The target is a DUF5104 domain-containing protein from Eubacteriales.

Target sequence: MFSQNSKKDIEDINKQISSFFEFIDGDIQEYSGDCASSSENNNGNKRIELDGMYHISTSKNEYYLNFYMVYKADDVPSDIGLSKIEIATEQTVNRENFMWDTSENGIFVVRE

Starting nanobody, numbered sequentially along the chain: EVQLVESGGGLVQAGGSLRLSCVASGITIDNKFMAWYRQPPGNERDWVATITKRHTFYADSVKGRFTVSRDNAKNTLYLQMNSLEPEDTATYYCWDKKYNIWGQGTLVTVSS

A model of the two together, with the target as the first chain:
């Protein structure tokens, strides 16, 4: 599901996926947030991007999730796919000096 | 050129209110994911609030006291700050997620 531009090697991506699912604890009970699309047309070449942010409550913890993906990219098909997903506990998000955003694409657990 | 310009900061007594503005130029903020961060003196930036297409998210330290909103006609993001505390003293920055662009900041000083 990752875009070709975000892939480094298969083993590294598999490790990131495993870390992401191990990080989430409990059963999902509630969530709120949204996903919004944006589109551009450059000389007949379309690009559609999706941004999302969610607050998620499980039976054991609360999380914030951010993601970015490219749904359509006529000029750069290698961009298509999930570019970045970031997840953090509510406790981590509320610590001093917390910032969303990394310069790298991938799946990231934002730890303390 | 894309620019974000914050204003509305100043000196206020504890318990008081201020409204910060972030005027965008070179981009349209309609439906964009944008955020407010703050940098207390001698510290790094902290996340304060995020506005998405239809939702708002807040750090625990400001929930119930701060409200983020936008006026698409004025291309302006707002942060309404009520019940201010000395711990809210910081330079406040607006941030655009898509372009990863920051404003110059506006200083808020809350005296006891």
């Amino acid at each position: 599901m990752f875009s070709q531009n975000s892939k480094k090697d298969i083993e590294d991506i598999n490790k990131q996926i495993s870390s992401f699912f191990e990080f989430i604890d409990g059963d999902i009970q509630e969530y709120s947030g949204d996903c919004a699309s944006s589109s551009e047309n450059n000389n007949g070449n379309k690009r559609i991007e999706l941004d999302g942010m969610y607050h998620i409550s499980t039976s054991k913890n609360e999380y914030y999730l951010n993601f970015y993906m490219v749904y359509k990219a006529d000029d750069v098909p290698s961009d298509i796919g999930l570019s970045k997903i970031e997840i953090a506990t509510e406790q981590t998000v509320n610590r001093e000096n917390f910032m969303w955003d990394t310069s790298e694409n991938g799946i990231f657990v934002v730890r303390e | 050129e894309v620019q974000l310009v914050e204003s509305g900061g100043g000196l206020v007594q504890a318990g008081g209110s201020l409204r910060l503005s972030c005027v965008a130029s070179g981009i349209t903020i309609d439906n964009k994911f944008m955020a407010w961060y703050r940098q207390p003196p001698g510290n790094e930036r902290d996340w304060v609030a995020t506005i998405t297409k239809r939702h708002t998210f807040y750090a625990d330290s400001v929930k119930g006291r701060f409200t983020v909103s936008r006026d698409n006609a004025k291309n302006t993001l707002y942060l309404q700050m009520n019940s201010l505390e000395p711990e809210d003293t910081a330079t406040y920055y607006c941030w655009d997620k898509k372009y990863n662009i920051w404003g110059q900041g506006t200083l808020v000083t809350v005296s006891s």

All structures and changes in binding described here were predicted by computer, not measured.

## Design 1: Phe57 to Pro

The nanobody's Phe57, in CDR2, rested against the target's Met53, Tyr54 and Tyr64. Mutating it to Pro gave a poorer predicted binder, and the starting sequence remained the working design. No reliable complex emerged. Proline probably could not cover this hydrophobic patch, and may also have distorted the backbone.

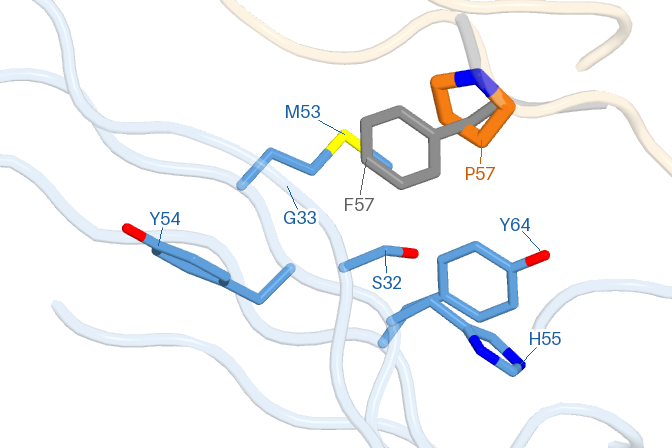
Phe57 to Pro overlaid on the earlier pose near target Met53, Tyr54 and Tyr64, with the old side chain gray, the new one orange and the target blue. Dashes in these pictures mark polar contacts in a single prediction; the discussion ignores those that don't recur across predictions.

## Design 2: His55 to Gln

His55 in CDR2, here changed to Gln, had lain against the target's Gly33 and Asp34 and hydrogen-bonded to both. Predicted affinity fell, and the mutation was dropped. The binding mode became uncertain. Glutamine can also form hydrogen bonds, so the ring's shape may have mattered.

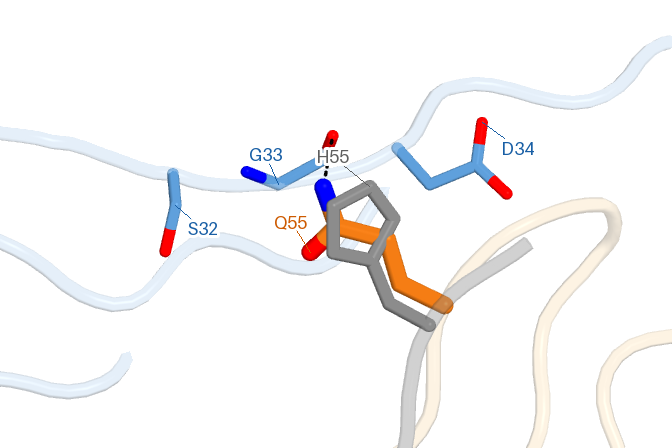
His55 to Gln beside target Ser32, Gly33 and Asp34.

## Design 3: His55 to Gly, Asn100 to Asp

The same histidine became Gly, while CDR3's Asn100, which had no consistent target contact, became Asp. The predicted effect was negative, and neither was kept. The nanobody could not be placed reliably. Losing the ring again is a plausible cause, but the added negative charge may have contributed.

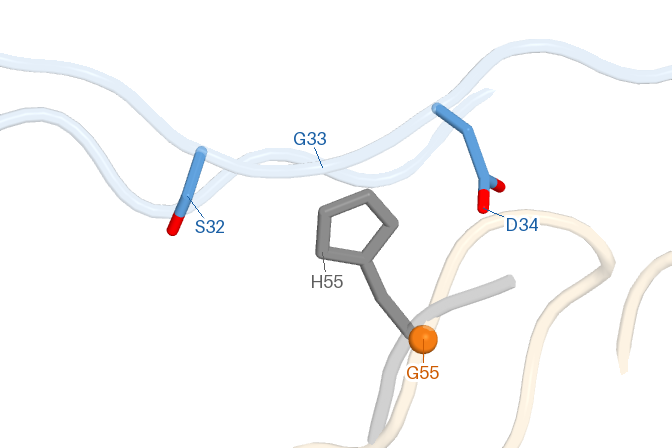
His55 to Gly overlaid on the earlier pose near target Gly33 and Asp34.

## Design 4: Lys97 to His, Lys98 to Tyr

In CDR3, Lys97 formed a salt bridge with the target's Asp51, and Lys98 paired with its Glu40 and Glu49. Changing them to His and Tyr, respectively, was inferior by the score, so both lysines stayed. No dependable pose was found. Removing positive charge opposite acidic residues probably hurt, though the mutations' separate shares are unknown.

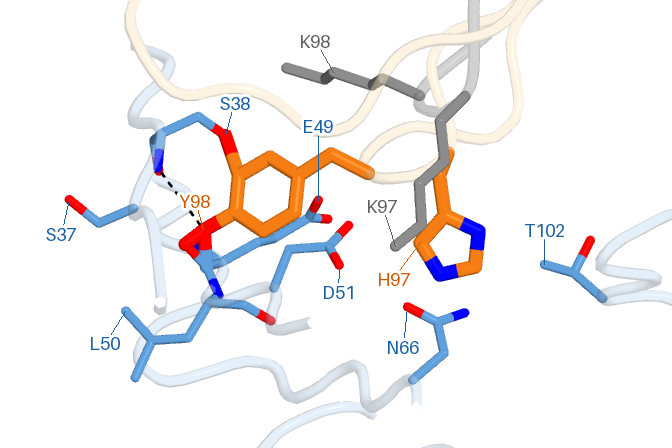
Lys97 to His and Lys98 to Tyr near target Ser38, Glu49 and Asp51.

## Design 5: Thr52 to Leu

Thr52 in CDR2 hydrogen-bonded to the target's Asp34. With Leu in its place, predicted affinity rose sharply, and this became the working design.

Leucine settled against the target's Ala36, Gly52 and Met53. Elsewhere, the nanobody's Phe33, Arg45 and Lys53 gained contact with target Asn66, Met99 and Asp34, respectively, while its Arg54 and His55 lost backbone hydrogen bonds to Asp34. Covering a nonpolar patch of the target's strands apparently outweighed the lost polar bonds.

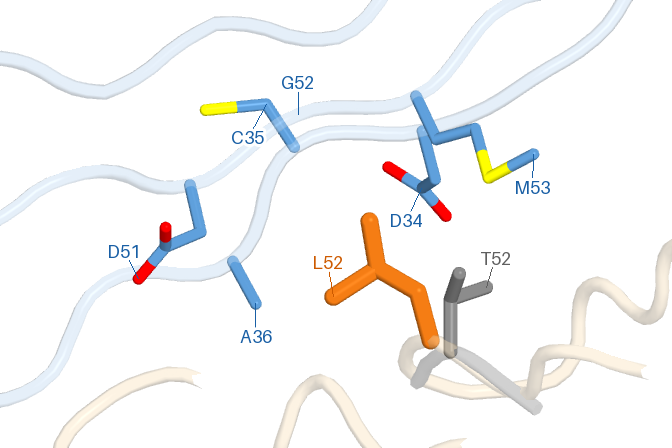
Thr52 to Leu among target Asp34, Ala36, Gly52 and Met53.

## Design 6: Lys97 to Gly

The nanobody's Lys97 now both paired with target Asp51 and hydrogen-bonded to the backbone of target Phe67. Replacing it with Gly made a much poorer predicted binder, which was discarded. The model offered no trustworthy complex. Without a side chain, CDR3 had presumably lost a charged anchor.

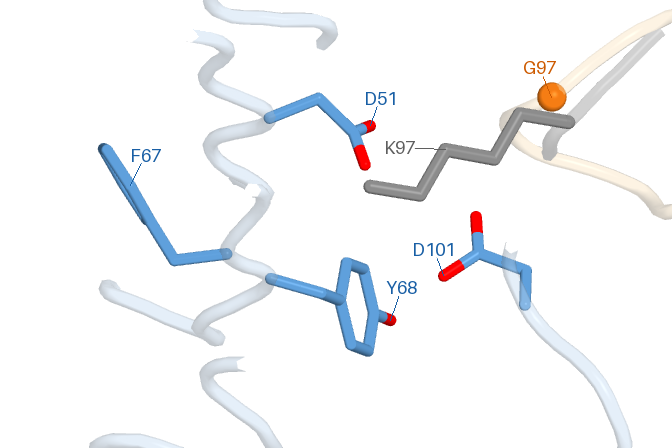
Lys97 to Gly overlaid on the earlier pose near target Asp51, Phe67 and Asp101.

## Design 7: Tyr58 to Trp, Lys98 to Arg

Tyr58 in CDR2, which only grazed the target's Tyr64, became Trp. Lys98, the partner of target Glu40 and Glu49, became Arg. The pair was superior by the score, and both entered the working design.

Trp58 still only brushed Tyr64, and Arg98 lay against target Ser38 without the lysine's salt bridges. The nanobody's Lys32 gained a hydrogen bond to the target's Ser37 backbone, and its Leu52 reached target Asp34 and Cys35, although its Phe33 and His55 lost some packing. A subtly better fit is possible, but neither mutation can be credited alone.

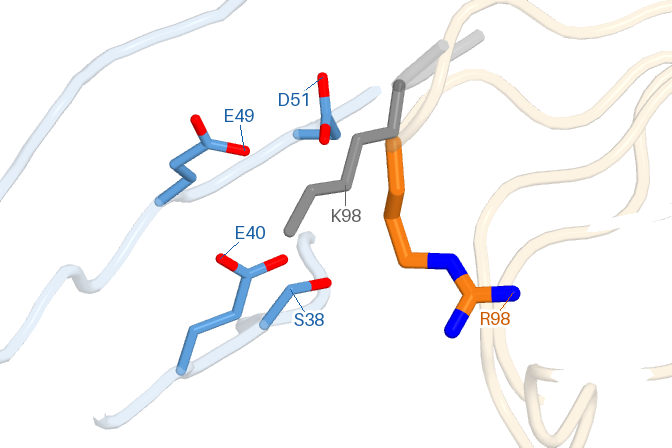
Lys98 to Arg near target Ser38, Glu40 and Glu49.

## Design 8: Lys53 to Arg

Lys53 in CDR2 made a salt bridge with the target's Asp34 and a hydrogen bond to its Cys35 backbone. The predicted effect of Arg here was negative, and lysine was retained.

Arginine kept the salt bridge and touched target Ala36, but lost the bond to Cys35. Among other shifts, the nanobody's His55 lost its bond to target Gly33. The bulkier tip may have unsettled CDR2 despite carrying the same charge.

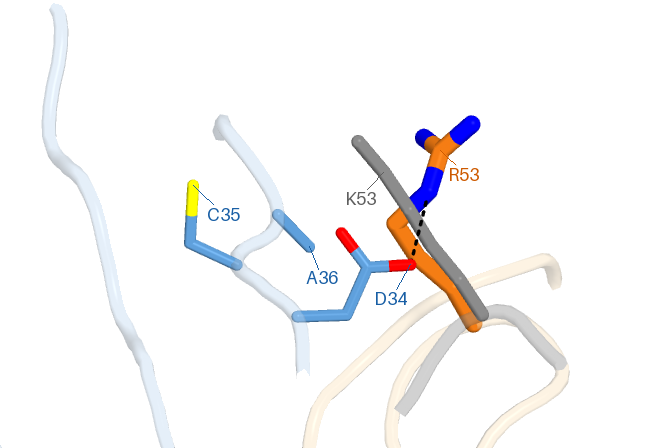
Lys53 to Arg beside target Asp34, Cys35 and Ala36.

## Design 9: Leu52 to Lys

The nanobody's Leu52 covered the target's Asp34, Cys35, Ala36, Gly52 and Met53. On mutation to Lys, predicted affinity fell steeply, so leucine stayed. No convincing pose remained. Even with aspartates nearby, this largely nonpolar spot probably could not accommodate a buried charge.

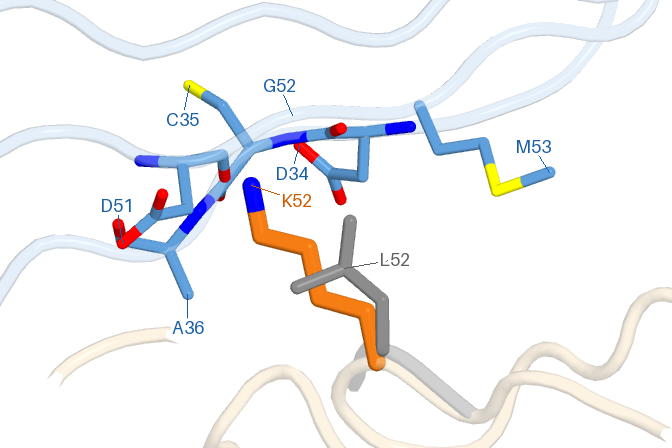
Leu52 to Lys overlaid on the earlier pose near target Ala36, Gly52 and Met53.

## Design 10: Tyr99 to Phe

Tyr99 in CDR3 made only glancing contact with the target's Glu40. Changing it to Phe had a strongly negative predicted effect and was rejected. Phenylalanine made no lasting target contact. The missing hydroxyl suggests a polar interaction with Glu40 mattered, but such a faint contact hardly explains so large a loss.

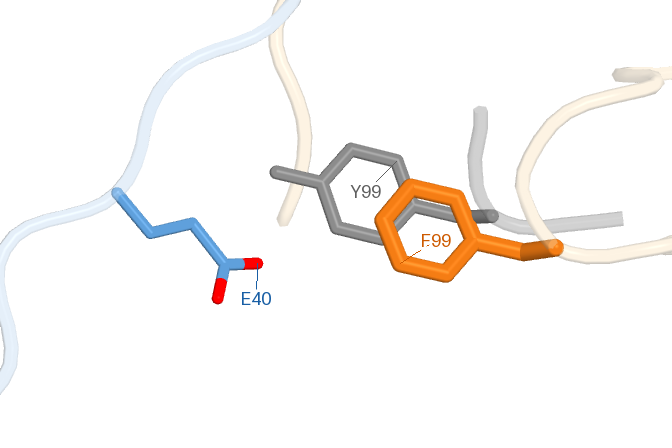
Tyr99 to Phe near target Glu40.

## Design 11: Tyr99 to Val

The same tyrosine, at the edge of target Glu40, became Val. This was a far poorer predicted binder, leaving the working design unchanged.

Valine did not engage the target, and the nanobody's Phe33, His55 and Trp95 lost interactions with target Gly52, Gly33 and Asp101, respectively. Both replacements lacked the hydroxyl, which may have supported the interface or the shape of CDR3.

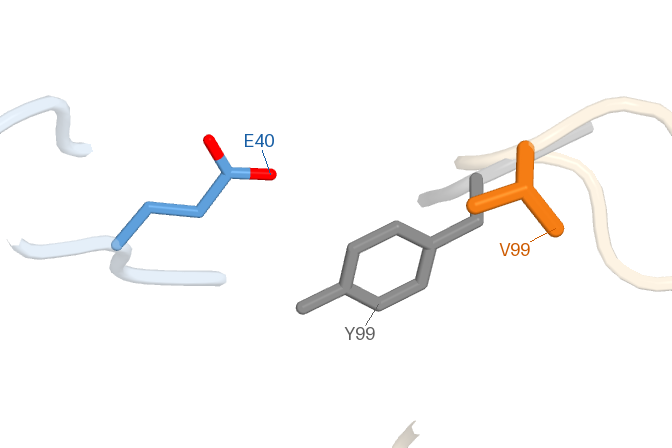
Tyr99 to Val near target Glu40.

## Design 12: Arg98 to Tyr

The nanobody's Arg98, resting against target Ser38, was mutated to Tyr. The result was inferior by the score and was set aside.

Tyrosine touched the target's Ser38, Glu40 and Glu49 and hydrogen-bonded to Glu40, while the nanobody's Lys32 lost its bond to target Ser37. Broader contact was not enough, perhaps because a positive charge suits these glutamates even without a steady salt bridge.

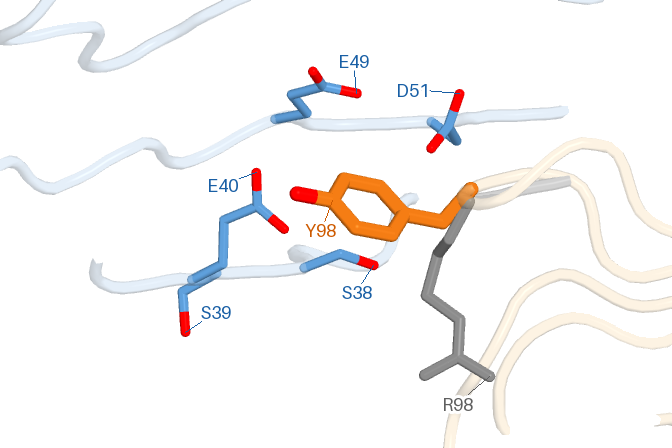
Arg98 to Tyr among target Ser38, Glu40 and Glu49.

## Design 13: Phe57 to Lys, Lys97 to His

The nanobody's Phe57 lay across the target's Gly33, Met53, Tyr54, His55 and Tyr64. Its Lys97 paired with target Asp51 and Asp101 and hydrogen-bonded to Asn66 and the Phe67 backbone. With Lys at 57 and His at 97, predicted affinity dropped sharply, and neither was carried forward.

The complex could not be modelled with confidence. Either mutation could be responsible, since one put charge on a hydrophobic patch and the other withdrew it from an acidic site.

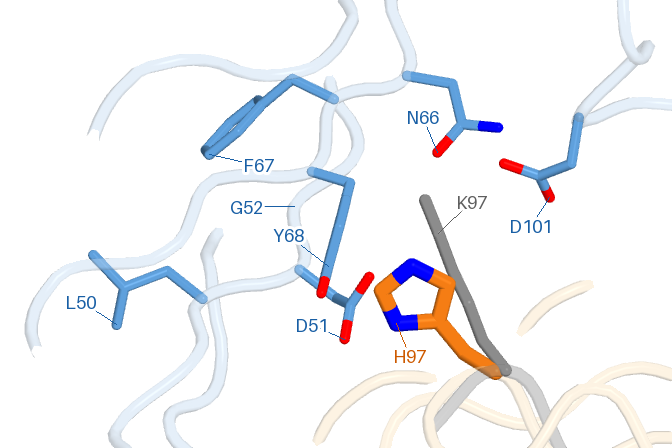
Lys97 to His overlaid on the earlier pose near target Asp51, Asn66 and Asp101.

## Design 14: Lys97 to Arg

Lys97, which linked the target's Asp51, Asp101, Asn66 and Phe67, was changed to Arg. This made a better predicted binder and became the working design.

Arginine preserved the salt bridges and hydrogen bonds and added contact with target Tyr68. Nearby packing shifted, with the nanobody's Arg98 reaching target Glu49 and its Leu52 trading target Asp34 for Asp51. The broad, flat guanidinium group probably served the surrounding acceptors well while also leaning on the aromatic ring.

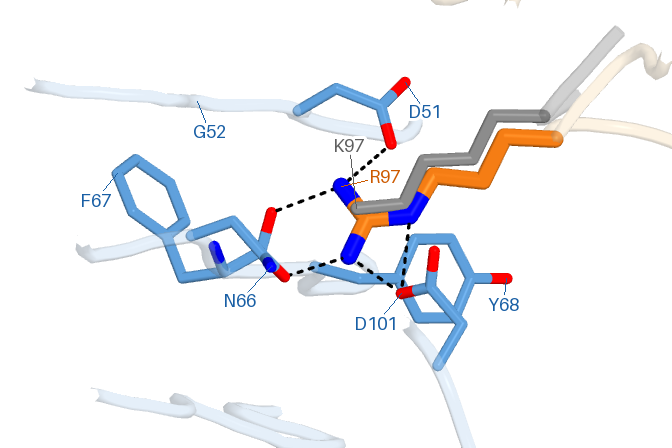
Lys97 to Arg among target Asp51, Asn66, Phe67, Tyr68 and Asp101.

## Design 15: Leu52 to Pro

The nanobody's Leu52 now sat against target Asp51 and Gly52. Substituting Pro lowered predicted affinity, so leucine was kept.

Proline touched the target's Gly52 and Met53. Farther away, framework Asp46 gained contacts, but framework Tyr37 and Glu44 lost hydrogen bonds to target Trp100 and Asn97, respectively. Although nonpolar, proline is short and rigid, and may have changed how the whole nanobody sat.

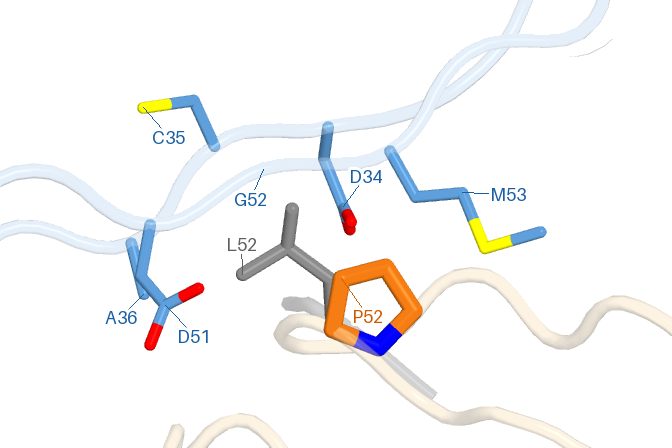
Leu52 to Pro near target Asp51, Gly52 and Met53.

## Design 16: Arg97 to Asn

Arg97, which bridged the target's Asp51 and Asp101 and contacted its Asn66, Phe67 and Tyr68, became Asn. The design was far inferior by the score and was not kept. Its placement on the target was unresolved. Like Gly and His, asparagine lacks the reach and dependable positive charge that this site appears to need.

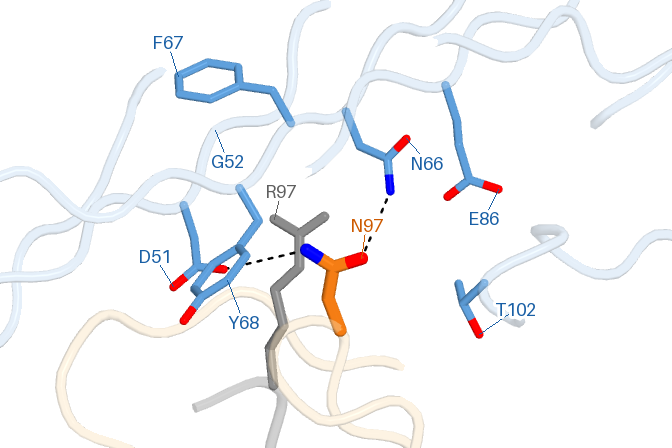
Arg97 to Asn near target Asp51, Asn66, Phe67 and Tyr68.

## Design 17: Thr50 to Pro

Thr50 in CDR2 touched the target's Met53. Mutation to Pro left predicted affinity about the same, and the working design kept threonine.

Proline contacted both Met53 and target Trp100, and CDR1 gained contacts through Asn31 and Phe33. However, framework Glu44 and Trp47 lost backbone hydrogen bonds to target Asn97 and Phe98, respectively. The gains and losses may have cancelled.

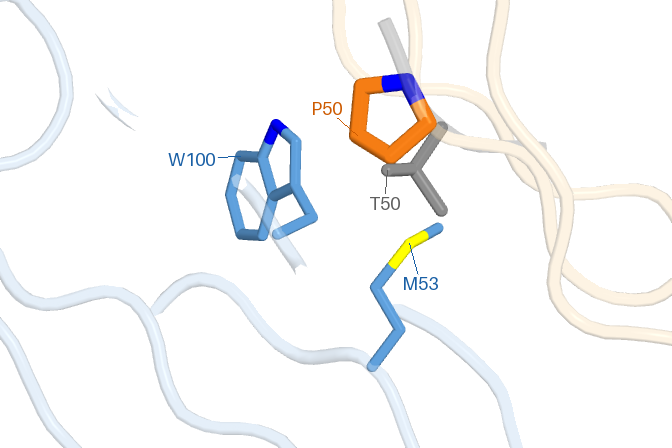
Thr50 to Pro beside target Met53 and Trp100.

## The final design and what the target wants

Design 14 was the best overall, combining Thr52 to Leu, Tyr58 to Trp, Lys97 to Arg and Lys98 to Arg. It was a far better predicted binder than the start, with a confidently modelled interface.

Final sequence: EVQLVESGGGLVQAGGSLRLSCVASGITIDNKFMAWYRQPPGNERDWVATILKRHTFWADSVKGRFTVSRDNAKNTLYLQMNSLEPEDTATYYCWDRRYNIWGQGTLVTVSS

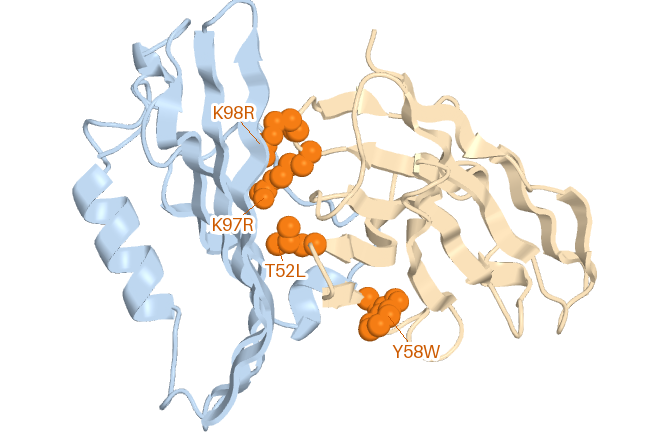
The final complex, with the target pale blue, the nanobody pale orange and the mutated side chains as orange spheres.

In CDR3, the predictions favor long, positive side chains facing the target's acidic residues. Position 97 did best as Arg, spanning target Asp51 and Asp101. Position 98 favored Arg over Tyr, and in the final model it paired with target Glu49. Position 99 favored Tyr, which in that model hydrogen-bonded to target Glu40.

In CDR2, they favor hydrophobic coverage around the target's Gly52 and Met53, with Leu at 52 and Phe at 57, flanked by Lys53 and His55 against target Asp34. Position 50 tolerated Pro, and the value of Trp58 alone is unknown. The framework's Tyr37, Glu44, Trp47 and Trp102 held the target's loop from Asn97 to Trp100, though none was mutated.

The predictions argue against removing charge at 97 or 98, placing charge at 52, using proline at 52 or 57, and replacing His55. Even conservative mutations such as Lys53 to Arg and Tyr99 to Phe lowered predicted affinity, so neither chemical similarity nor a faint contact made a position safe to change.